Student: The target is the transcription factor WhiB from an unclassified Streptomyces.

Target sequence: MTIRTLTRLTDTTGAWKQSAACAANGIDPDIFHAGEREPRLVDEARTICEGCPVRVACLTAAYTEGDSWSVRGGLTSRQRLYYLRKNEQHIPRAVADATDDVSVLLKHIYEQHTRQRGGHVLWTDTRHFINVRNKPYTVHQLAFIALYGVTPVGQVQRMCDVEDCVGQRCLTDRRQRDLAKRLTA

Starting minibinder: NKYKLTEEEFEQTLLPFALVFENATDEQLEKAIEIVREEYPDEADRDRFERYIRAVMRERRRQ

Co-folded model of the target and the binder:
Amino acid sequence: MTIRTLTRLTDTTGAWKQSAACAANGIDPDIFHAGEREPRLVDEARTICEGCPVRVACLTAAYTEGDSWSVRGGLTSRQRLYYLRKNEQHIPRAVADATDDVSVLLKHIYEQHTRQRGGHVLWTDTRHFINVRNKPYTVHQLAFIALYGVTPVGQVQRMCDVEDCVGQRCLTDRRQRDLAKRLTA
Amino acid sequence: NKYKLTEEEFEQTLLPFALVFENATDEQLEKAIEIVREEYPDEADRDRFERYIRAVMRERRRQ
Repeated sequence: MTIRTLTRLTDTTGAWKQSAACAANGIDPDIFHAGEREPRLVDEARTICEGCPVRVACLTAAYTEGDSWSVRGGLTSRQRLYYLRKNEQHIPRAVADATDDVSVLLKHIYEQHTRQRGGHVLWTDTRHFINVRNKPYTVHQLAFIALYGVTPVGQVQRMCDVEDCVGQRCLTDRRQRDLAKRLTA
Repeated sequence: NKYKLTEEEFEQTLLPFALVFENATDEQLEKAIEIVREEYPDEADRDRFERYIRAVMRERRRQ
């Protein structure tokens, strides 16, 4: 088992579906197709989704697939439409608004403001930080969250000598640096 | 168990560490296993980390 195998669990190719709470044994899949006439089933489906470890990925997929029927990511189709309209049809913003989880939005921003250069990824925006939902992120913090899907511990440092690099192999947080020190001690 | 990692916590911990492991020598990876034994009180968590670390060593030997 390699980093590439484990990284597959966090990608967008659909592997996340195996970790979905709704895939658990004993759950009737039909409750996720319940409508307004079946509010108890809708509430049951939403409760399952609210505890789901891949809720954000599922909701994002519902938007990109154009799902207009199912309860997905803890939202009915009407609720998904509400957030999409509220956010000017911008899916990453709608997901962040509906879930209070900015990870998809930060990944979108990272993808829009980077370019590849050999083994490095260069930040192309002149700003040193980006405000997202009234919270400032340094470019390094944003990149770390976009790349790993988790909040960094401590300062995010660039370990290479390439100016503006925000590549995954070049950014480290304190946990990574502390572990690396212990491995060489 | 209060000290056992949830699946999400395990993945959140492992993802940043995976690059450190990928860049480590086999000797350093054996040391990483010792560190995991010291840091994680739950046996299932230790086993999951150790299986990943040993898989990294096995994949290298196949190359």

Tutor: Every structure and every effect on binding here comes from computational prediction, not measurement.

Student: What happens in the first step, with the binder swaps Glu22→Arg and Lys31→Trp?

Tutor: They are predicted to weaken binding greatly, so the starting design remains the template, the best design so far. Binder Glu22 forms a salt bridge with target Arg169, while binder Lys31 hydrogen-bonds to the target backbone at Arg182 and Ala185. The variant cannot be placed reliably, but charge repulsion and lost hydrogen bonds are both plausible causes.

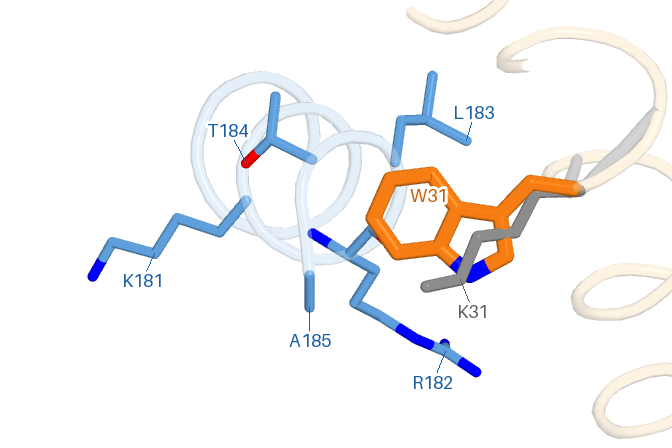
Lys31→Trp overlaid on the template's pose, with the old side chain gray, the new one orange and target Lys181 through Ala185 blue. In every panel, a dashed line is a polar contact in that particular model; the text counts only contacts that most of the models share.

Student: What about Pro16→Val with Val56→Ile?

Tutor: This pair is expected to hurt badly, and the template stays. Binder Pro16, in helix 1, rests against target Phe144, Tyr148 and Gln176, whereas binder Val56, in helix 3, has no lasting contact. With no dependable model of the new complex, neither swap can be singled out.

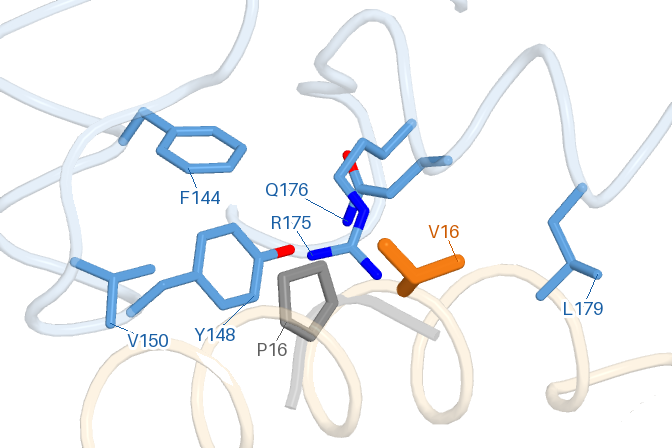
Pro16→Val among target Phe144, Tyr148, Arg175 and Gln176.

Student: And Gln12→Glu with Ala55→Ser?

Tutor: These are predicted to stabilize the complex, and both enter the template. Binder Glu12 keeps the glutamine's contact with target Val150, and its negative charge adds a salt bridge to target Arg8. Binder position 55 goes from grazing target Met1 to having no regular partner. The bridge is a plausible source of the gain, though the swaps are not tested separately.

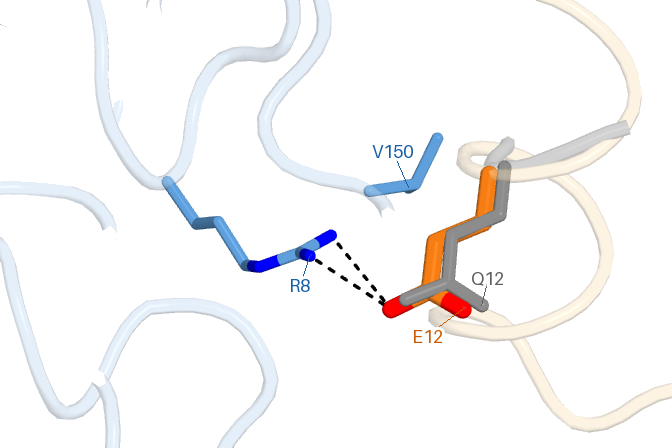
Gln12→Glu beside target Arg8 and Val150.

Student: How do Ile35→Gln and Glu39→Trp fare?

Tutor: They are expected to reduce affinity sharply, so neither is kept. Both positions lie in the binder's helix 2 and meet target Arg182, Ile35 through packing and Glu39 through a salt bridge. Arginine offers a carbon stem and a charged tip, and these swaps may spoil the match to both, although the variant's placement is uncertain.

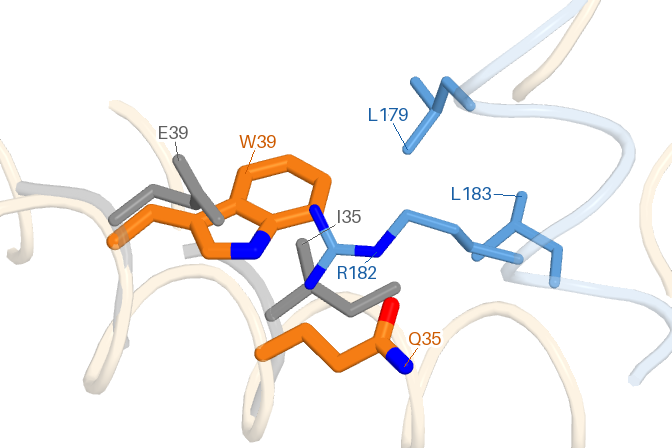
Ile35→Gln and Glu39→Trp overlaid on the template's pose, near target Leu179, Arg182 and Leu183.

Student: What comes of Glu11→Arg with Glu39→Arg?

Tutor: Binding is predicted to weaken greatly, and the template holds. Binder position 11, previously without a steady partner, now touches target Thr10. However, binder position 39 loses its salt bridge to target Arg182, and the binder shifts. Facing that arginine with another positive charge probably contributes.

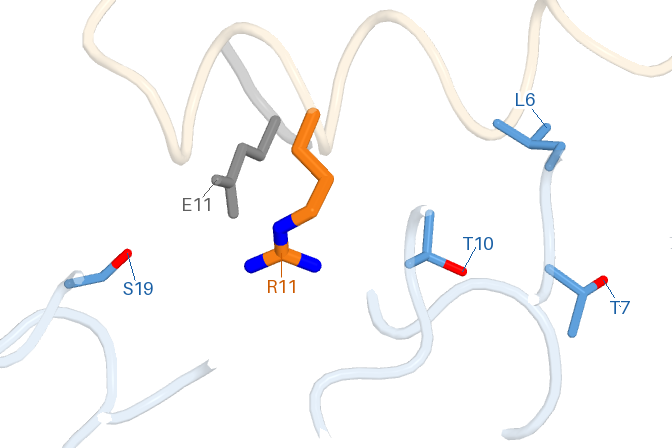
Glu11→Arg with target Leu6, Thr7, Thr10 and Ser19.

Student: Suppose the swaps are Glu11→Phe and Lys31→Val?

Tutor: That step is predicted to destabilize the complex severely and is dropped. In this template, binder Glu11 has no consistent contact, while binder Lys31 hydrogen-bonds to the backbone of target Ala185. A valine side chain cannot make that bond, which may matter, but there is no trustworthy structure to confirm it.

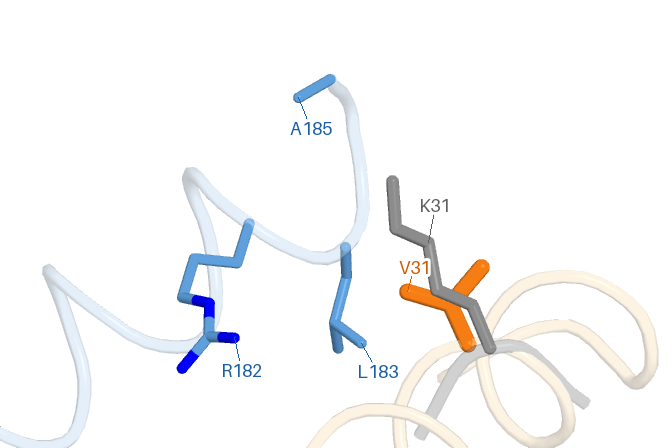
Lys31→Val beside target Arg182, Leu183 and Ala185.

Student: What do Leu15→Ala and Glu39→Asp do?

Tutor: They are expected to enhance affinity, and both are carried forward. Binder Leu15 lies against target Arg4, Thr5 and Leu6, whereas the smaller alanine only brushes target Tyr148. Binder Asp39 preserves the salt bridge to target Arg182 with a shorter side chain, and binder Lys31 gains contact with target Leu183. Less bulk may let the helices settle better, though the contacts do not clearly explain the gain.

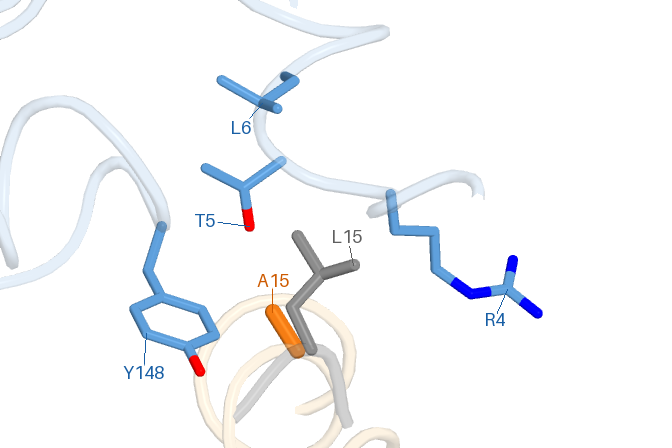
Leu15→Ala with target Arg4, Thr5, Leu6 and Tyr148.

Student: How about Leu14→Phe and Phe21→Lys?

Tutor: They are expected to hurt a great deal, leaving the template as it is. Binder Leu14 has no stable partner here, but binder Phe21 sits against target Leu179. Putting a charge at that hydrophobic contact is a likely cost, though the variant yields no convincing bound arrangement to inspect.

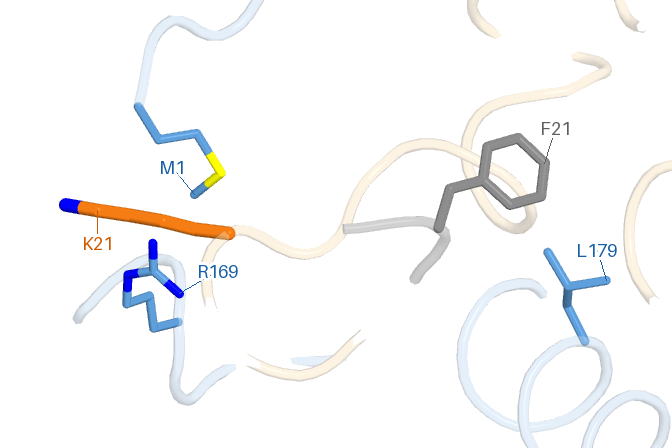
Phe21→Lys overlaid on the template's pose, with target Met1, Arg169 and Leu179.

Student: And Leu19→His together with Ile35→Thr?

Tutor: A large reduction in affinity is expected, so both are discarded. Binder Leu19 leans on target Arg169, and binder Ile35 on target Leu179 and Arg182. Both replacements are more polar, and threonine is also smaller than isoleucine. Poorer hydrophobic packing is a reasonable guess, since the prediction cannot settle where this variant sits.

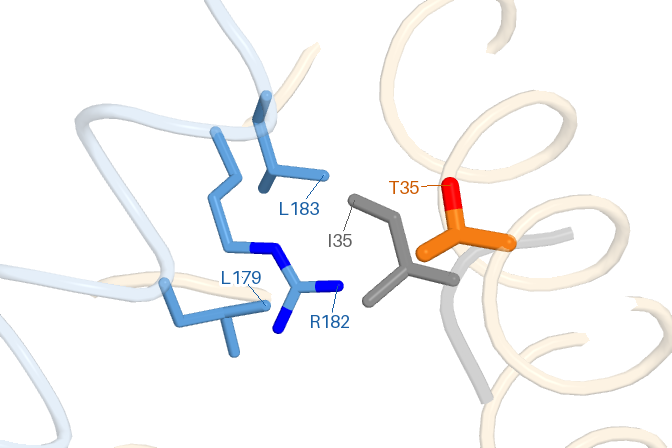
Ile35→Thr overlaid on the template's pose, near target Leu179, Arg182 and Leu183.

Student: What happens with Glu8→Lys and Pro16→Val?

Tutor: Together they are predicted to strengthen binding, and they join the template. Binder Lys8 reaches target Gly51 and Pro53, where the glutamate had no steady contact. Binder Val16 keeps proline's packing and backbone hydrogen bond with target Gln176, while trading target Tyr148 for Arg175. Elsewhere, binder Glu11 gains a salt bridge to target Arg8 and contact with Pro53, and binder Ala15 meets target Leu9.

The same valine fared badly alongside Val56→Ile in the starting design, so its companion swap or the surrounding sequence evidently matters.

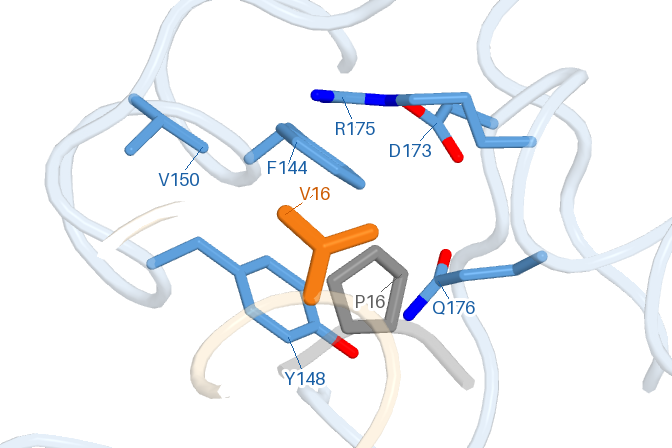
Pro16→Val with target Tyr148, Asp173, Arg175 and Gln176.

Student: What is the effect of Phe17→Val with Asn23→Asp?

Tutor: Predicted affinity is about unchanged, and the template stays. Binder Val17 touches target Arg175 and Leu179 just as phenylalanine does, suggesting that the ring is dispensable. Binder Asp23 turns a glancing contact with target Arg169 into a salt bridge, but binder Lys31 loses its hydrogen bond to the backbone of target Arg182. Gains and losses may cancel.

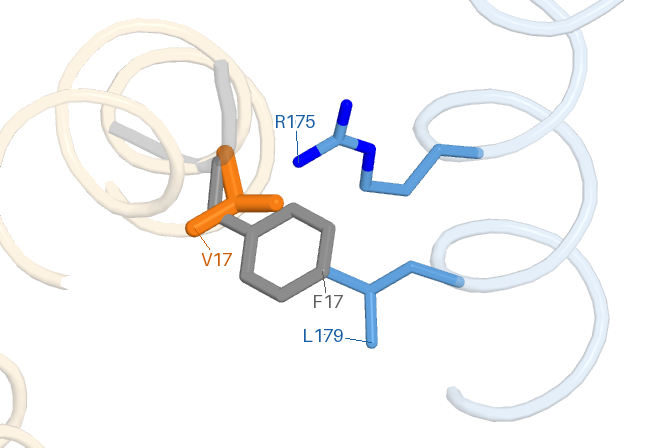
Phe17→Val beside target Arg175 and Leu179.

Student: Where do Lys8→Thr and Val16→Tyr lead?

Tutor: They are predicted to destabilize the complex and are not adopted. Binder Tyr16 adds contacts with target Phe144 and Tyr148 and a hydrogen bond to target Asp173. Yet binder Thr8 gives up target Gly51 and Pro53 and only skims Ser19. The binder moves, and its Glu11 loses target Arg8. A richer set of contacts at one position may come at the expense of others.

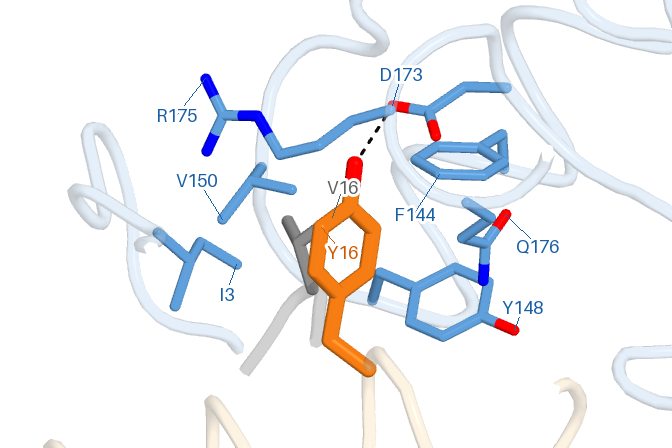
Val16→Tyr among target Phe144, Tyr148, Asp173, Arg175 and Gln176.

Student: What about Glu11→Trp and Gln28→Ile?

Tutor: This step is expected to reduce affinity greatly, so it is set aside. Binder Trp11 touches target Met1, Ser19 and Pro53 but cannot replace glutamate's salt bridge to target Arg8. Binder position 28 contacts target Leu183 either way, and binder Ala15 loses target Leu9. The missing bridge is a likely contributor, though the pair does not isolate it.

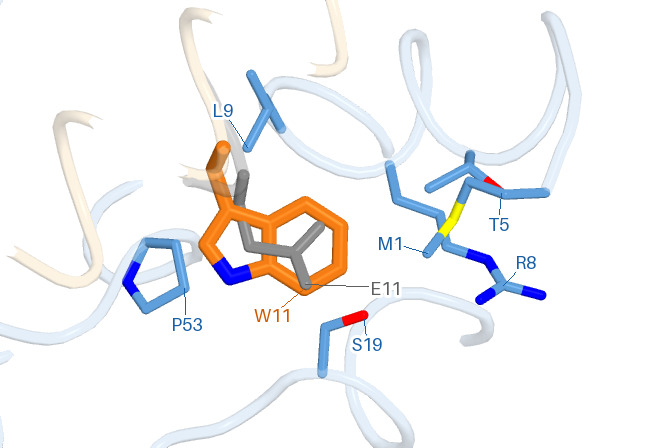
Glu11→Trp with target Met1, Arg8, Ser19 and Pro53.

Student: How does Ala15→Leu with Glu59→Asp turn out?

Tutor: It is expected to hurt, and the template is retained. Binder position 59 has no steady target contact with either acid. Binder Leu15 meets target Tyr148 and Val150 instead of Leu9, and the binder repositions. Despite some new contacts, its Glu11 loses the bridge to target Arg8 and its Val16 loses the backbone hydrogen bond to target Gln176. This fits the earlier hint that position 15 suits a small residue.

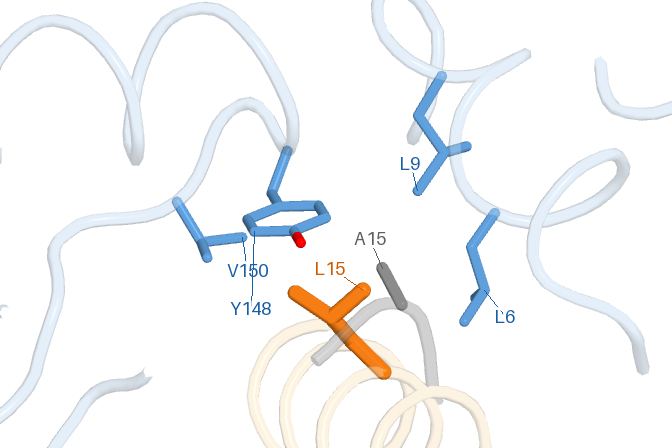
Ala15→Leu among target Leu6, Leu9, Tyr148 and Val150.

Student: And Glu12→Asp with Lys31→Glu?

Tutor: Much weaker binding is predicted, so neither swap stays. Binder Asp12 still touches target Val150, and binder Glu31 still touches target Leu183. Unlike lysine, though, a charged glutamate cannot donate hydrogen bonds to the target backbone at Arg182 and Ala185. Binder Glu11 also loses target Arg8, so the cost may be spread over both helices.

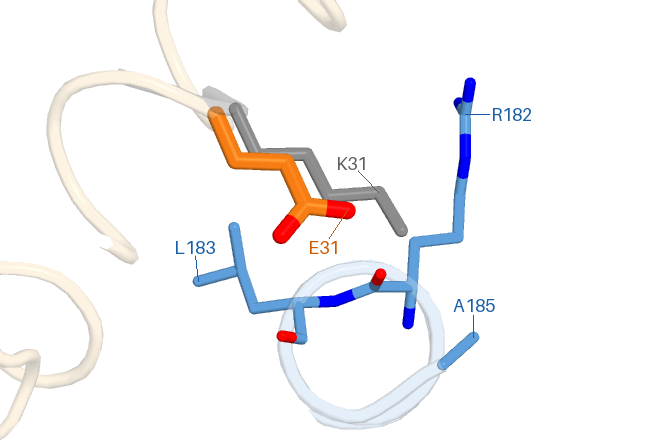
Lys31→Glu beside target Arg182, Leu183 and Ala185.

Student: What follows from Glu22→Lys and Ala24→Val?

Tutor: They are expected to reduce affinity and are left out. Binder Val24, in a loop, makes fuller contact with target Leu183 than alanine does, but binder Lys22 loses glutamate's contact with target Thr2. Helix 1 also loses contacts with target Arg8, Leu9 and Pro53. Both steps that put a positive charge at binder position 22 fare poorly, though each includes a second swap.

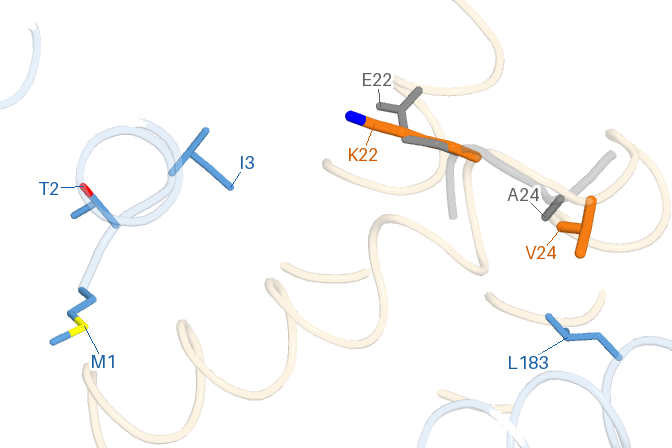
Glu22→Lys and Ala24→Val with target Met1, Thr2, Ile3 and Leu183.

Student: How do Leu14→Phe and Ile35→Tyr compare with the template?

Tutor: They are predicted to weaken binding, and the template stands. Binder position 14 only grazes the target with either residue. Binder Tyr35 exchanges contact with target Leu179 for Leu183 and hydrogen-bonds to the backbone of target Arg182, while binder Lys31 loses its own bond there. The tyrosine may simply displace an existing interaction.

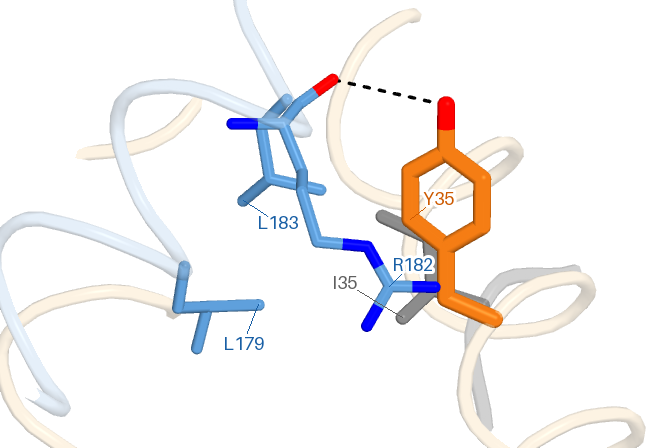
Ile35→Tyr beside target Leu179, Arg182 and Leu183.

Student: Which design is best overall?

Tutor: The template carrying Glu8→Lys, Gln12→Glu, Leu15→Ala, Pro16→Val, Glu39→Asp and Ala55→Ser. It is predicted to bind far better than the starting design, with a confidently modelled interface.

Its sequence is: NKYKLTEKEFEETLAVFALVFENATDEQLEKAIEIVREDYPDEADRDRFERYIRSVMRERRRQ

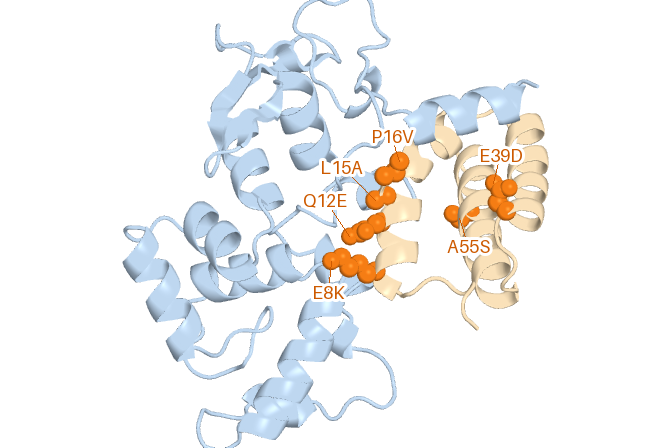
The whole final complex, with the target pale blue, the binder pale orange and side chains that differ from the start as orange spheres.

Student: So what does this target want from a binder?

Tutor: The predictions favor an interface carried by two helices. On binder helix 1, they favor a hydrophobic face: small Ala15 against target Leu9, Ala18 and Leu19 against target Leu6, and Val16, Phe17, Val20 and Phe21 along the target helix spanning Arg175 to Ala180. Beside that face, they favor a long side chain such as lysine at binder position 8, reaching target Pro53, and an acid at 11 for target Arg8.

On binder helix 2, they favor surrounding target Arg182, with Lys31 donating hydrogen bonds to the target backbone, aliphatic Ile35 supplying packing, and acids at 38 and 39 pairing with its charge.

They disfavor designs that replace binder Lys31 or Ile35, put positive charge at 21, 22 or 39, or add bulk at 11, 15 or 16. Because the swaps come in pairs, each of these single-position preferences remains an inference.